# Shaping a nanobody to the surface of acyl carrier protein

Let's begin with the surface our nanobody covers on its target, acyl carrier protein. The patch spans helices, loops and a short strand, and it mixes phenylalanines and leucines with acidic side chains and lysines.

Here is the target: MDLNLKKMTQLETEIVNFFKSSTGLRDIGLDTNIGNEKYKIFDLDAENLMETFFKKYNIDYSNFTVSKYFIYPNYSWRSLVFIRLFFDKVEYPLKPALTIKHLIEVAMRKKWFDPS

And here is the starting nanobody: QVQLQESGGGLVQPGGSLRLSCAASGFTVGDYGMSWVRQAPGEGREWVSYISPGRGRTYYADSVKGRFTIARDNVKNTLYLLMDSLKSDDTAVYYCARLNITPEGNRLIVEFDVWGQGTQVTVSS

This is the structural model for those sequences.
Amino acid sequence: MDLNLKKMTQLETEIVNFFKSSTGLRDIGLDTNIGNEKYKIFDLDAENLMETFFKKYNIDYSNFTVSKYFIYPNYSWRSLVFIRLFFDKVEYPLKPALTIKHLIEVAMRKKWFDPS
Amino acid sequence: QVQLQESGGGLVQPGGSLRLSCAASGFTVGDYGMSWVRQAPGEGREWVSYISPGRGRTYYADSVKGRFTIARDNVKNTLYLLMDSLKSDDTAVYYCARLNITPEGNRLIVEFDVWGQGTQVTVSS
Repeated sequence: MDLNLKKMTQLETEIVNFFKSSTGLRDIGLDTNIGNEKYKIFDLDAENLMETFFKKYNIDYSNFTVSKYFIYPNYSWRSLVFIRLFFDKVEYPLKPALTIKHLIEVAMRKKWFDPS
Repeated sequence: QVQLQESGGGLVQPGGSLRLSCAASGFTVGDYGMSWVRQAPGEGREWVSYISPGRGRTYYADSVKGRFTIARDNVKNTLYLLMDSLKSDDTAVYYCARLNITPEGNRLIVEFDVWGQGTQVTVSS
């Protein structure tokens, strides 16, 4: 009981610190939506962030789709998206939240699952 | 008042190097995605490079990979473009731009919402 609680607290601290160091953002906590547009994590940056997290914690992420939670243009469109942003605005749908608390649960299960 | 001002352009011979600066005021450069874009005479605008917020992952157009480096200095609040092995095809006005993502109604809007005035780079023998 006490050992399992200590392991939980340690894992939470490690994952919060992972996201702080990986993004350079100071206000990362358990309820933080890491995909929130105010953090401006998108495209390859979002892909690299999440892939690094999943690999560090040996998580099976075969069912994870980065574009569901982050702005992520199609690979073949990447150059075209930047050209379009130069001349106009690009619109994306609002994204469901991806909280640090959920990612901790994913790390404990070693397998991606969608937040409820 | 949000502003960007480029400097450091000039005349350089092929194979030469230049460092462009983009001084930001009214916002913290590290909080936004920042881009370099160029426009040659009689041509459309071409995206050159991008650096993401925070930690700062970098991305380059194929035409400049291995020759150009984007960087920022958060203490000086300044974006840089280090250009090496310059070619005549690099002759252009170079602009820096701030990427912003804002909610509008039921959508997220991604745009370059702040631009500098540009700095001329001329690569000529």

Residues are numbered sequentially along each chain, not by an antibody scheme. Every structure and binding outcome here is computed, and none is measured.

At the start, the binder's CDR1 touches target K40, CDR2 sits around target D45, and CDR3 pairs with the target strand from V90 to Y92. The framework leans on target F82 and F86. Each mutant is made from the best design so far, which we call the baseline, and is compared with it.

## 1. Positions 30 and 103

We edit the binder from G to R at position 30 and P to V at position 103. G30, in CDR1, has no steady partner, while P103, in CDR3, rests on target E37.

The mutant is predicted to bind better, and both edits enter the baseline. V103 keeps target E37 and adds L94, whereas R30 only grazes target G24. A branched hydrocarbon meeting a leucine is a plausible gain, but we cannot separate the two edits.

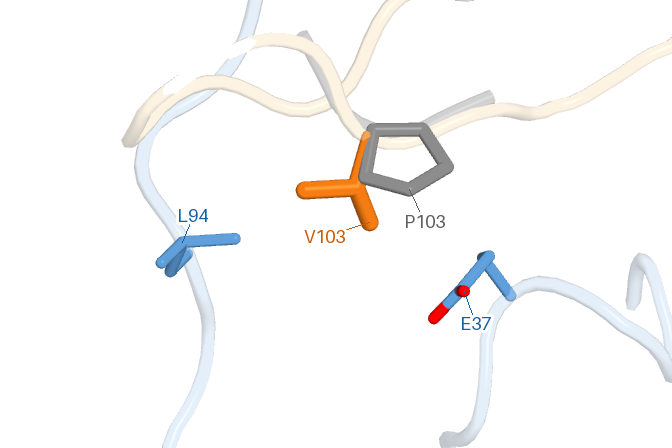
P to V at position 103, with the old side chain gray, the new one orange, and target E37 and L94 blue. Each close-up shows one of several predicted models, with close polar atoms joined by dashes; the text goes by what most predictions agree on, which may be fewer bonds.

## 2. Positions 30, 50 and 108

Next come R to W at position 30, Y to L at position 50 and L to E at position 108. R30 grazes target G24, and Y50, in CDR2, meets target F82. L108, in CDR3, nestles among target E37, I71 and Y92 through K95.

Predicted affinity decreases, so the baseline stands. The binder shifts, W30 finds no steady partner, and L50 just brushes target P73. E108 keeps the backbone hydrogen bond to target Y92 but lies against only I71 and L94. A carboxylate probably suits this largely nonpolar niche poorly, though the other edits may contribute.

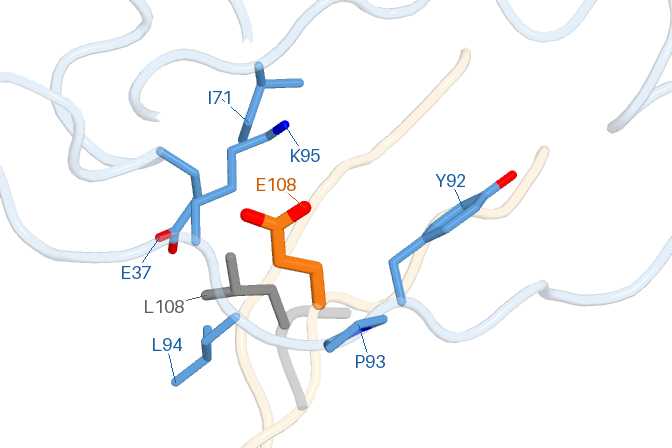
L to E at position 108, among target E37, I71, Y92, P93, L94 and K95.

## 3. Position 106

Here the edit is N to P at position 106, a CDR3 residue in light contact with target L94.

This mutant ranks worse and is set aside. P106 skims target Y92, P93 and L94, which does not explain the drop. Perhaps proline's ring restricts the loop's backbone unfavorably.

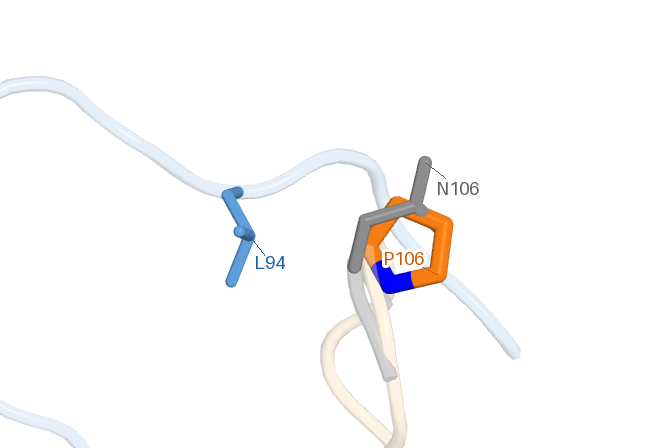
N to P at position 106, beside target L94.

## 4. Position 112

Now take F to A at position 112. This CDR3 ring sits against target F82, L85 and F86.

The edit is expected to reduce affinity greatly, and F112 stays. The mutant cannot be placed on the target with confidence. Alanine's methyl group presumably leaves a gap where the ring covers a hydrophobic cluster.

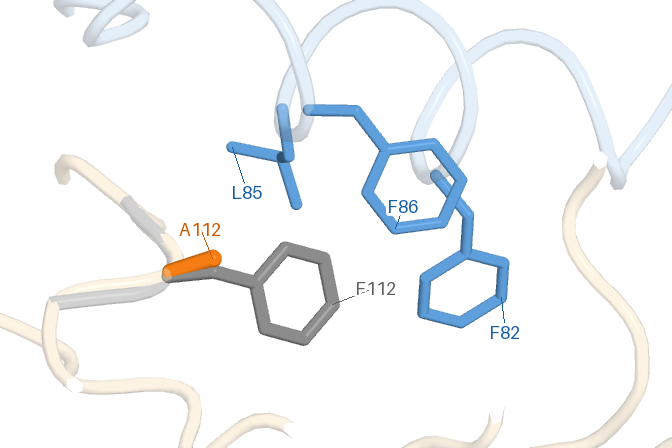
F to A at position 112, laid onto the baseline pose, with target F82, L85 and F86.

## 5. Positions 57, 109 and 111

This mutant has R to S at position 57, I to V at position 109 and E to Q at position 111. In the baseline, R57 of CDR2 only brushes target D45. In CDR3, I109 contacts target K89 and E91, and E111 also meets that lysine.

Predicted affinity increases, and we carry all three edits forward. S57 hydrogen-bonds to target D45, while V109 and Q111 stay on target K89. Binder W47 now reaches target R78, and binder D62 forms a salt bridge with it. A small hydroxyl may fit beside the aspartate more easily than a long arginine, but no edit earns the credit alone.

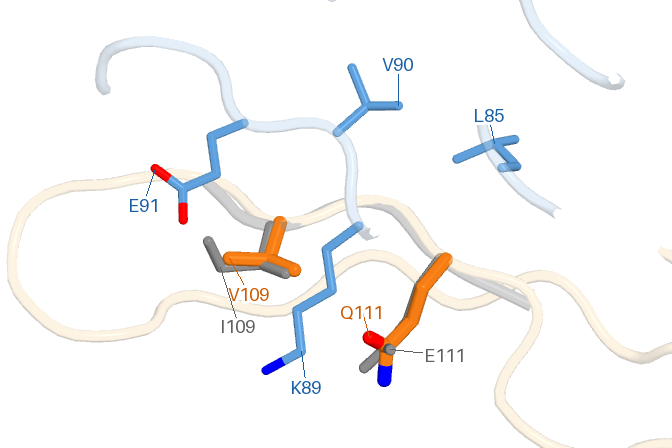
I to V at position 109 and E to Q at position 111, with target L85, K89, V90 and E91.

## 6. Positions 30, 50 and 59

Consider R to S at position 30, Y to I at position 50 and Y to W at position 59. R30 now hydrogen-bonds to the backbone of target G24, and Y50 touches target F42, W77 and F82. Y59, in CDR2, lies against target L44, D45 and W77, hydrogen-bonding to the aspartate.

The combination is predicted to bind far worse and is dropped. No reliable pose emerges. Losing both tyrosine hydroxyls, adding a bulky indole or shortening residue 30 could each be responsible.

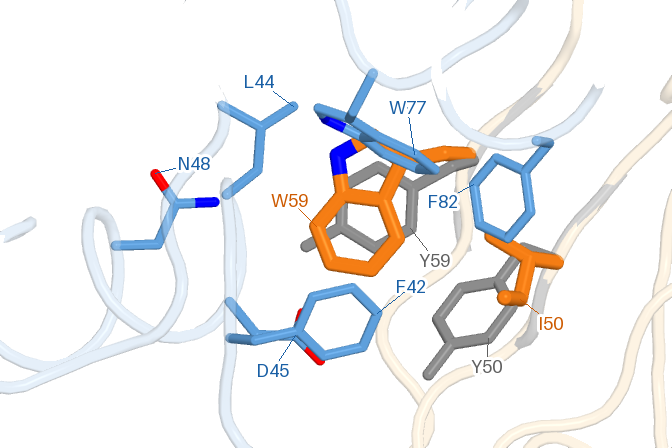
Y to W at position 59 and Y to I at position 50, laid onto the baseline pose, near target F42, L44, D45, W77 and F82.

## 7. Positions 31, 32 and 101

The edits are D to W at position 31, Y to E at position 32 and I to K at position 101. In CDR1, D31 grazes target K40 and Y32 rests on it. I101, in CDR3, sits among target E37, K40, F42 and I71.

This mutant badly underperforms in silico, so we keep the baseline. Its placement is uncertain. One suspect is the new lysine, which would put a charge near nonpolar side chains and target K40.

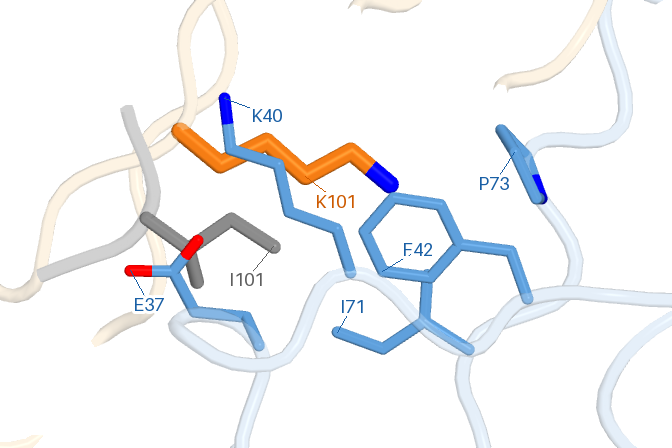
I to K at position 101, with target E37, K40, F42, I71 and P73.

## 8. Position 50

The edit Y to F at position 50 removes the hydroxyl from a ring that contacts target F42, W77 and F82.

Predicted affinity decreases sharply, and tyrosine stays. F50 retains only target W77, and binder R30, R45 and R55 lose contacts too. Leucine and isoleucine also lack the hydroxyl, so this group may help seat CDR2, although the baseline shows no hydrogen bond from it to the target.

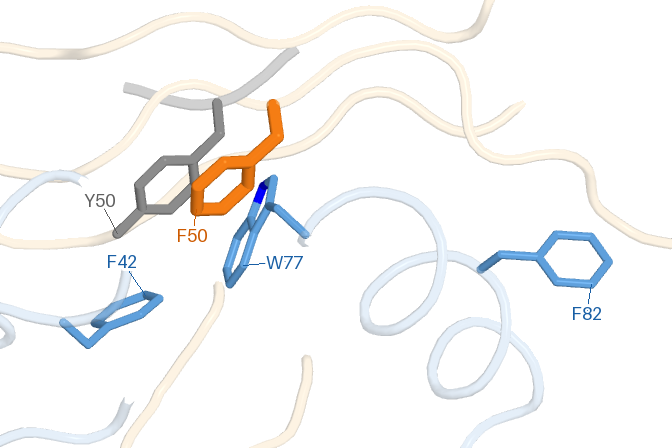
Y to F at position 50, with target F42, W77 and F82.

## 9. Positions 32 and 107

Now we pair Y to Q at position 32 with R to Y at position 107. Y32 leans on target K40. R107, in CDR3, forms a salt bridge with target E91 and lies along Y92 and P93.

The pair ranks far worse, and neither edit is kept. Q32 hardly reaches target K40, and Y107 holds only target P93. Binder N106 gains a backbone hydrogen bond to target L94, but binder L108 loses some packing. The cost may come from the missing charge pair, the missing ring beside the lysine, or both.

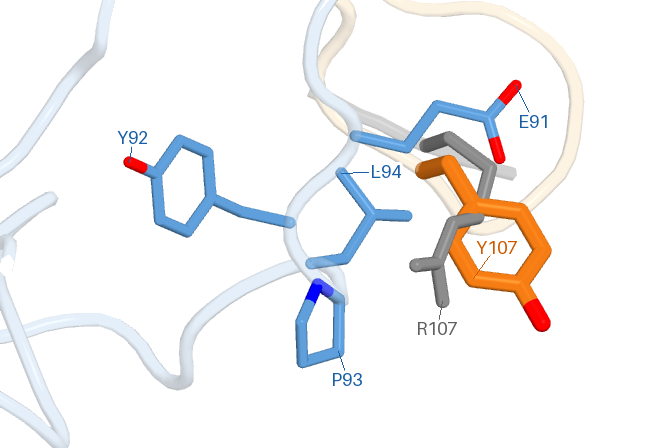
R to Y at position 107, beside target E91, Y92, P93 and L94.

## 10. Positions 55 and 109

Here we have R to T at position 55 and V to M at position 109. R55, in CDR2, lies over target S22 and T23 and hydrogen-bonds to the backbone of S21 and T23. V109 touches target K89.

These edits are expected to reduce affinity substantially and are discarded. With no trustworthy pose, we can only suggest that threonine lacks arginine's reach, or that methionine fits the paired strand less well than valine or isoleucine.

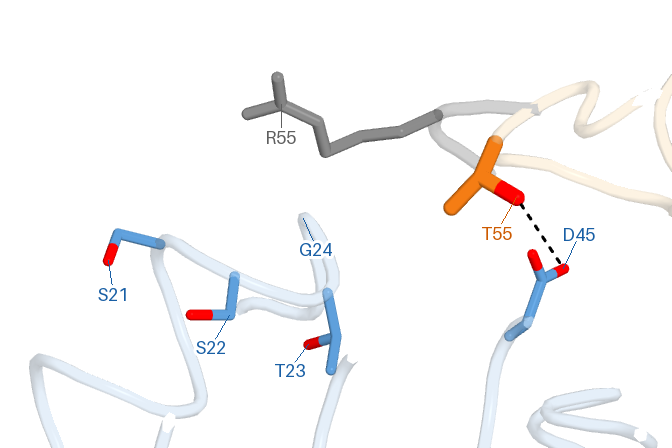
R to T at position 55, with target S21, S22, T23, G24 and D45.

## 11. Position 111

The edit Q to N at position 111 shortens an amide side chain that rests on target K89.

The mutant is predicted to bind worse, so Q111 remains. N111 still meets the lysine, but binder W47 and W115 lose touch with target F86. The length shared by glutamine and glutamate may help seat the neighboring framework.

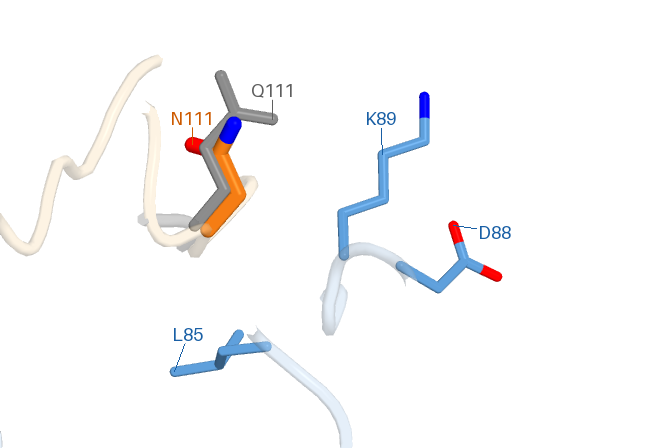
Q to N at position 111, with target L85, D88 and K89.

## 12. Positions 33 and 110

Next are G to L at position 33 and V to K at position 110. G33, in CDR1, makes glancing contact with target K40. V110, in CDR3, sits against target L85 and Y92 and pairs its backbone with target V90.

Predicted affinity decreases steeply, and the baseline is unchanged. No dependable pose is found. Lysine in a hydrophobic site is a likely liability, though this mutant cannot tell us what L33 does alone.

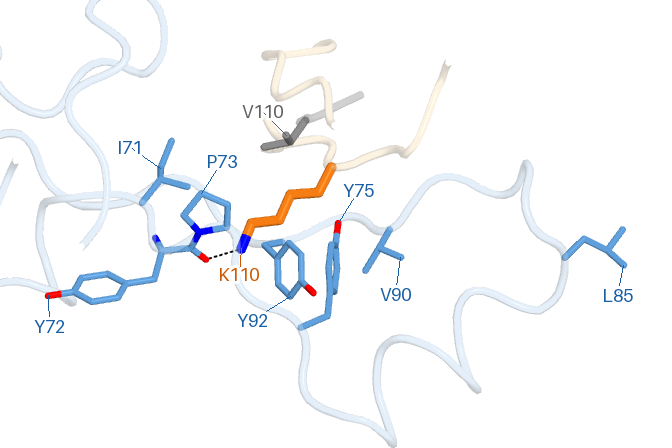
V to K at position 110, among target residues including I71, L85, V90 and Y92.

## 13. Positions 55 and 59

We turn to R to E at position 55 and Y to F at position 59. R55 engages target S21 through T23, while Y59 contacts target L44 and W77 and hydrogen-bonds to D45.

This mutant ranks far worse and is left behind. The binder moves, placing E55 against target L44 and near the like charge of D45, while F59 meets target Y75 and R78. Binder S52 loses its hydrogen bond to target D45. Repulsion and lost hydrogen-bond donors plausibly both unsettle CDR2.

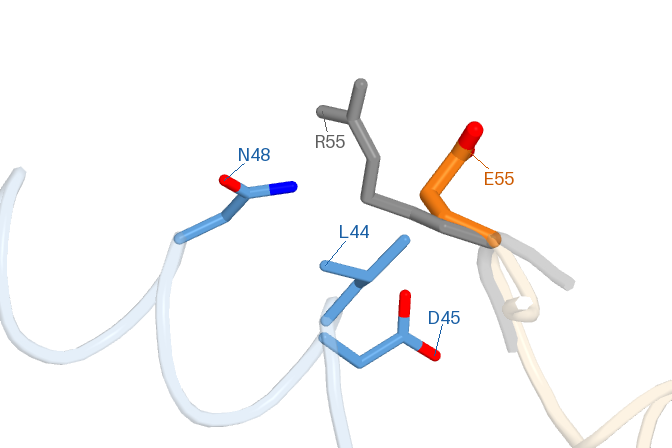
R to E at position 55, with the old binder laid onto the new pose, near target L44, D45 and N48.

## 14. Positions 50, 52 and 104

Take Y to L at position 50, S to G at position 52 and E to D at position 104. Y50 touches target F42, W77 and F82, and S52 hydrogen-bonds to target D45. E104, in CDR3, forms a salt bridge with target K89.

The mutant underperforms in silico and is not adopted. L50 and G52 only skim target F82 and D45 respectively, and D104 has no steady partner. Shorter side chains seem to fall out of reach. Binder S57 and Y59 find new hydrogen bonds, which might explain why the drop is milder than with F50.

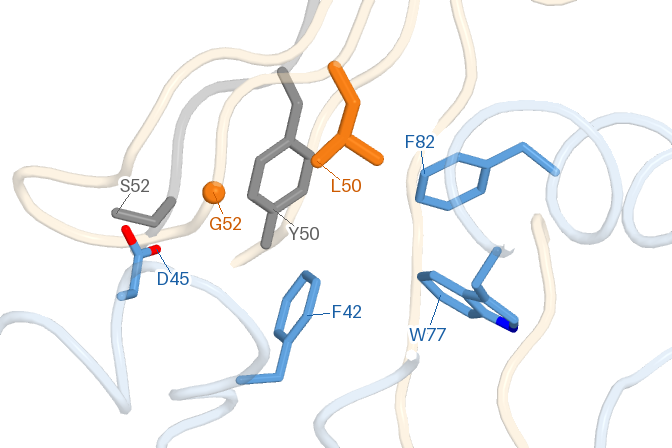
Y to L at position 50 and S to G at position 52, with target F42, D45, W77 and F82.

## 15. Position 33

Here the edit is G to I at position 33, where the glycine just brushes target K40.

It is expected to enhance affinity, and it joins the baseline. I33 lies against target K40 and F42, probably filling space that glycine leaves empty. Binder Y50 gains hydrogen bonds to target D43 and the L44 backbone, and binder N100 bonds to target K40. In exchange, binder W47, S52 and D62 lose their links to target F86, D45 and R78. The earlier L33 mutant may therefore suffer from its K110, or from leucine's different shape.

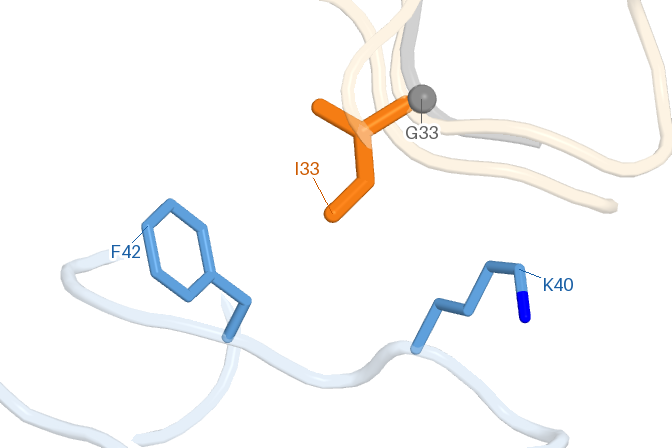
G to I at position 33, with target K40 and F42.

## What this target wants

Mutant 15 is the best design overall, with a confidently modelled interface, and it is predicted to bind far better than the start. It carries R30, I33, S57, V103, V109 and Q111.

Its sequence is: QVQLQESGGGLVQPGGSLRLSCAASGFTVRDYIMSWVRQAPGEGREWVSYISPGRGSTYYADSVKGRFTIARDNVKNTLYLLMDSLKSDDTAVYYCARLNITVEGNRLVVQFDVWGQGTQVTVSS

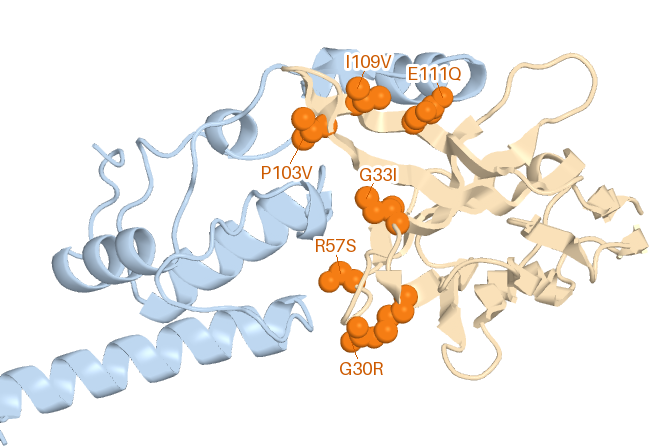
The final complex, with the target pale blue, the binder pale orange, and side chains that differ from the start as orange spheres.

The predictions favor a hydrophobic CDR3 face. Binder I101, L108 and V110 cover the target around F42, I71 and Y92, backed by strand pairing, and binder F112 supplies a large ring beside target L85 and F86. Branched nonpolar residues suit position 33 and possibly 103.

Around that core, they favor tyrosine at binder position 50, hydroxyl included, and glutamine over asparagine at 111. With less certainty, because the edits come in groups, they favor binder Y32 against target K40, hydrogen-bond donors such as binder R55 and Y59, and binder E104 and R107 opposite target K89 and E91.

They disfavor proline at binder position 106 and, apparently, charges in the hydrophobic face or an acid near target D45. Above all, the predictions favor filling spare room while keeping the aromatic side chains already in place.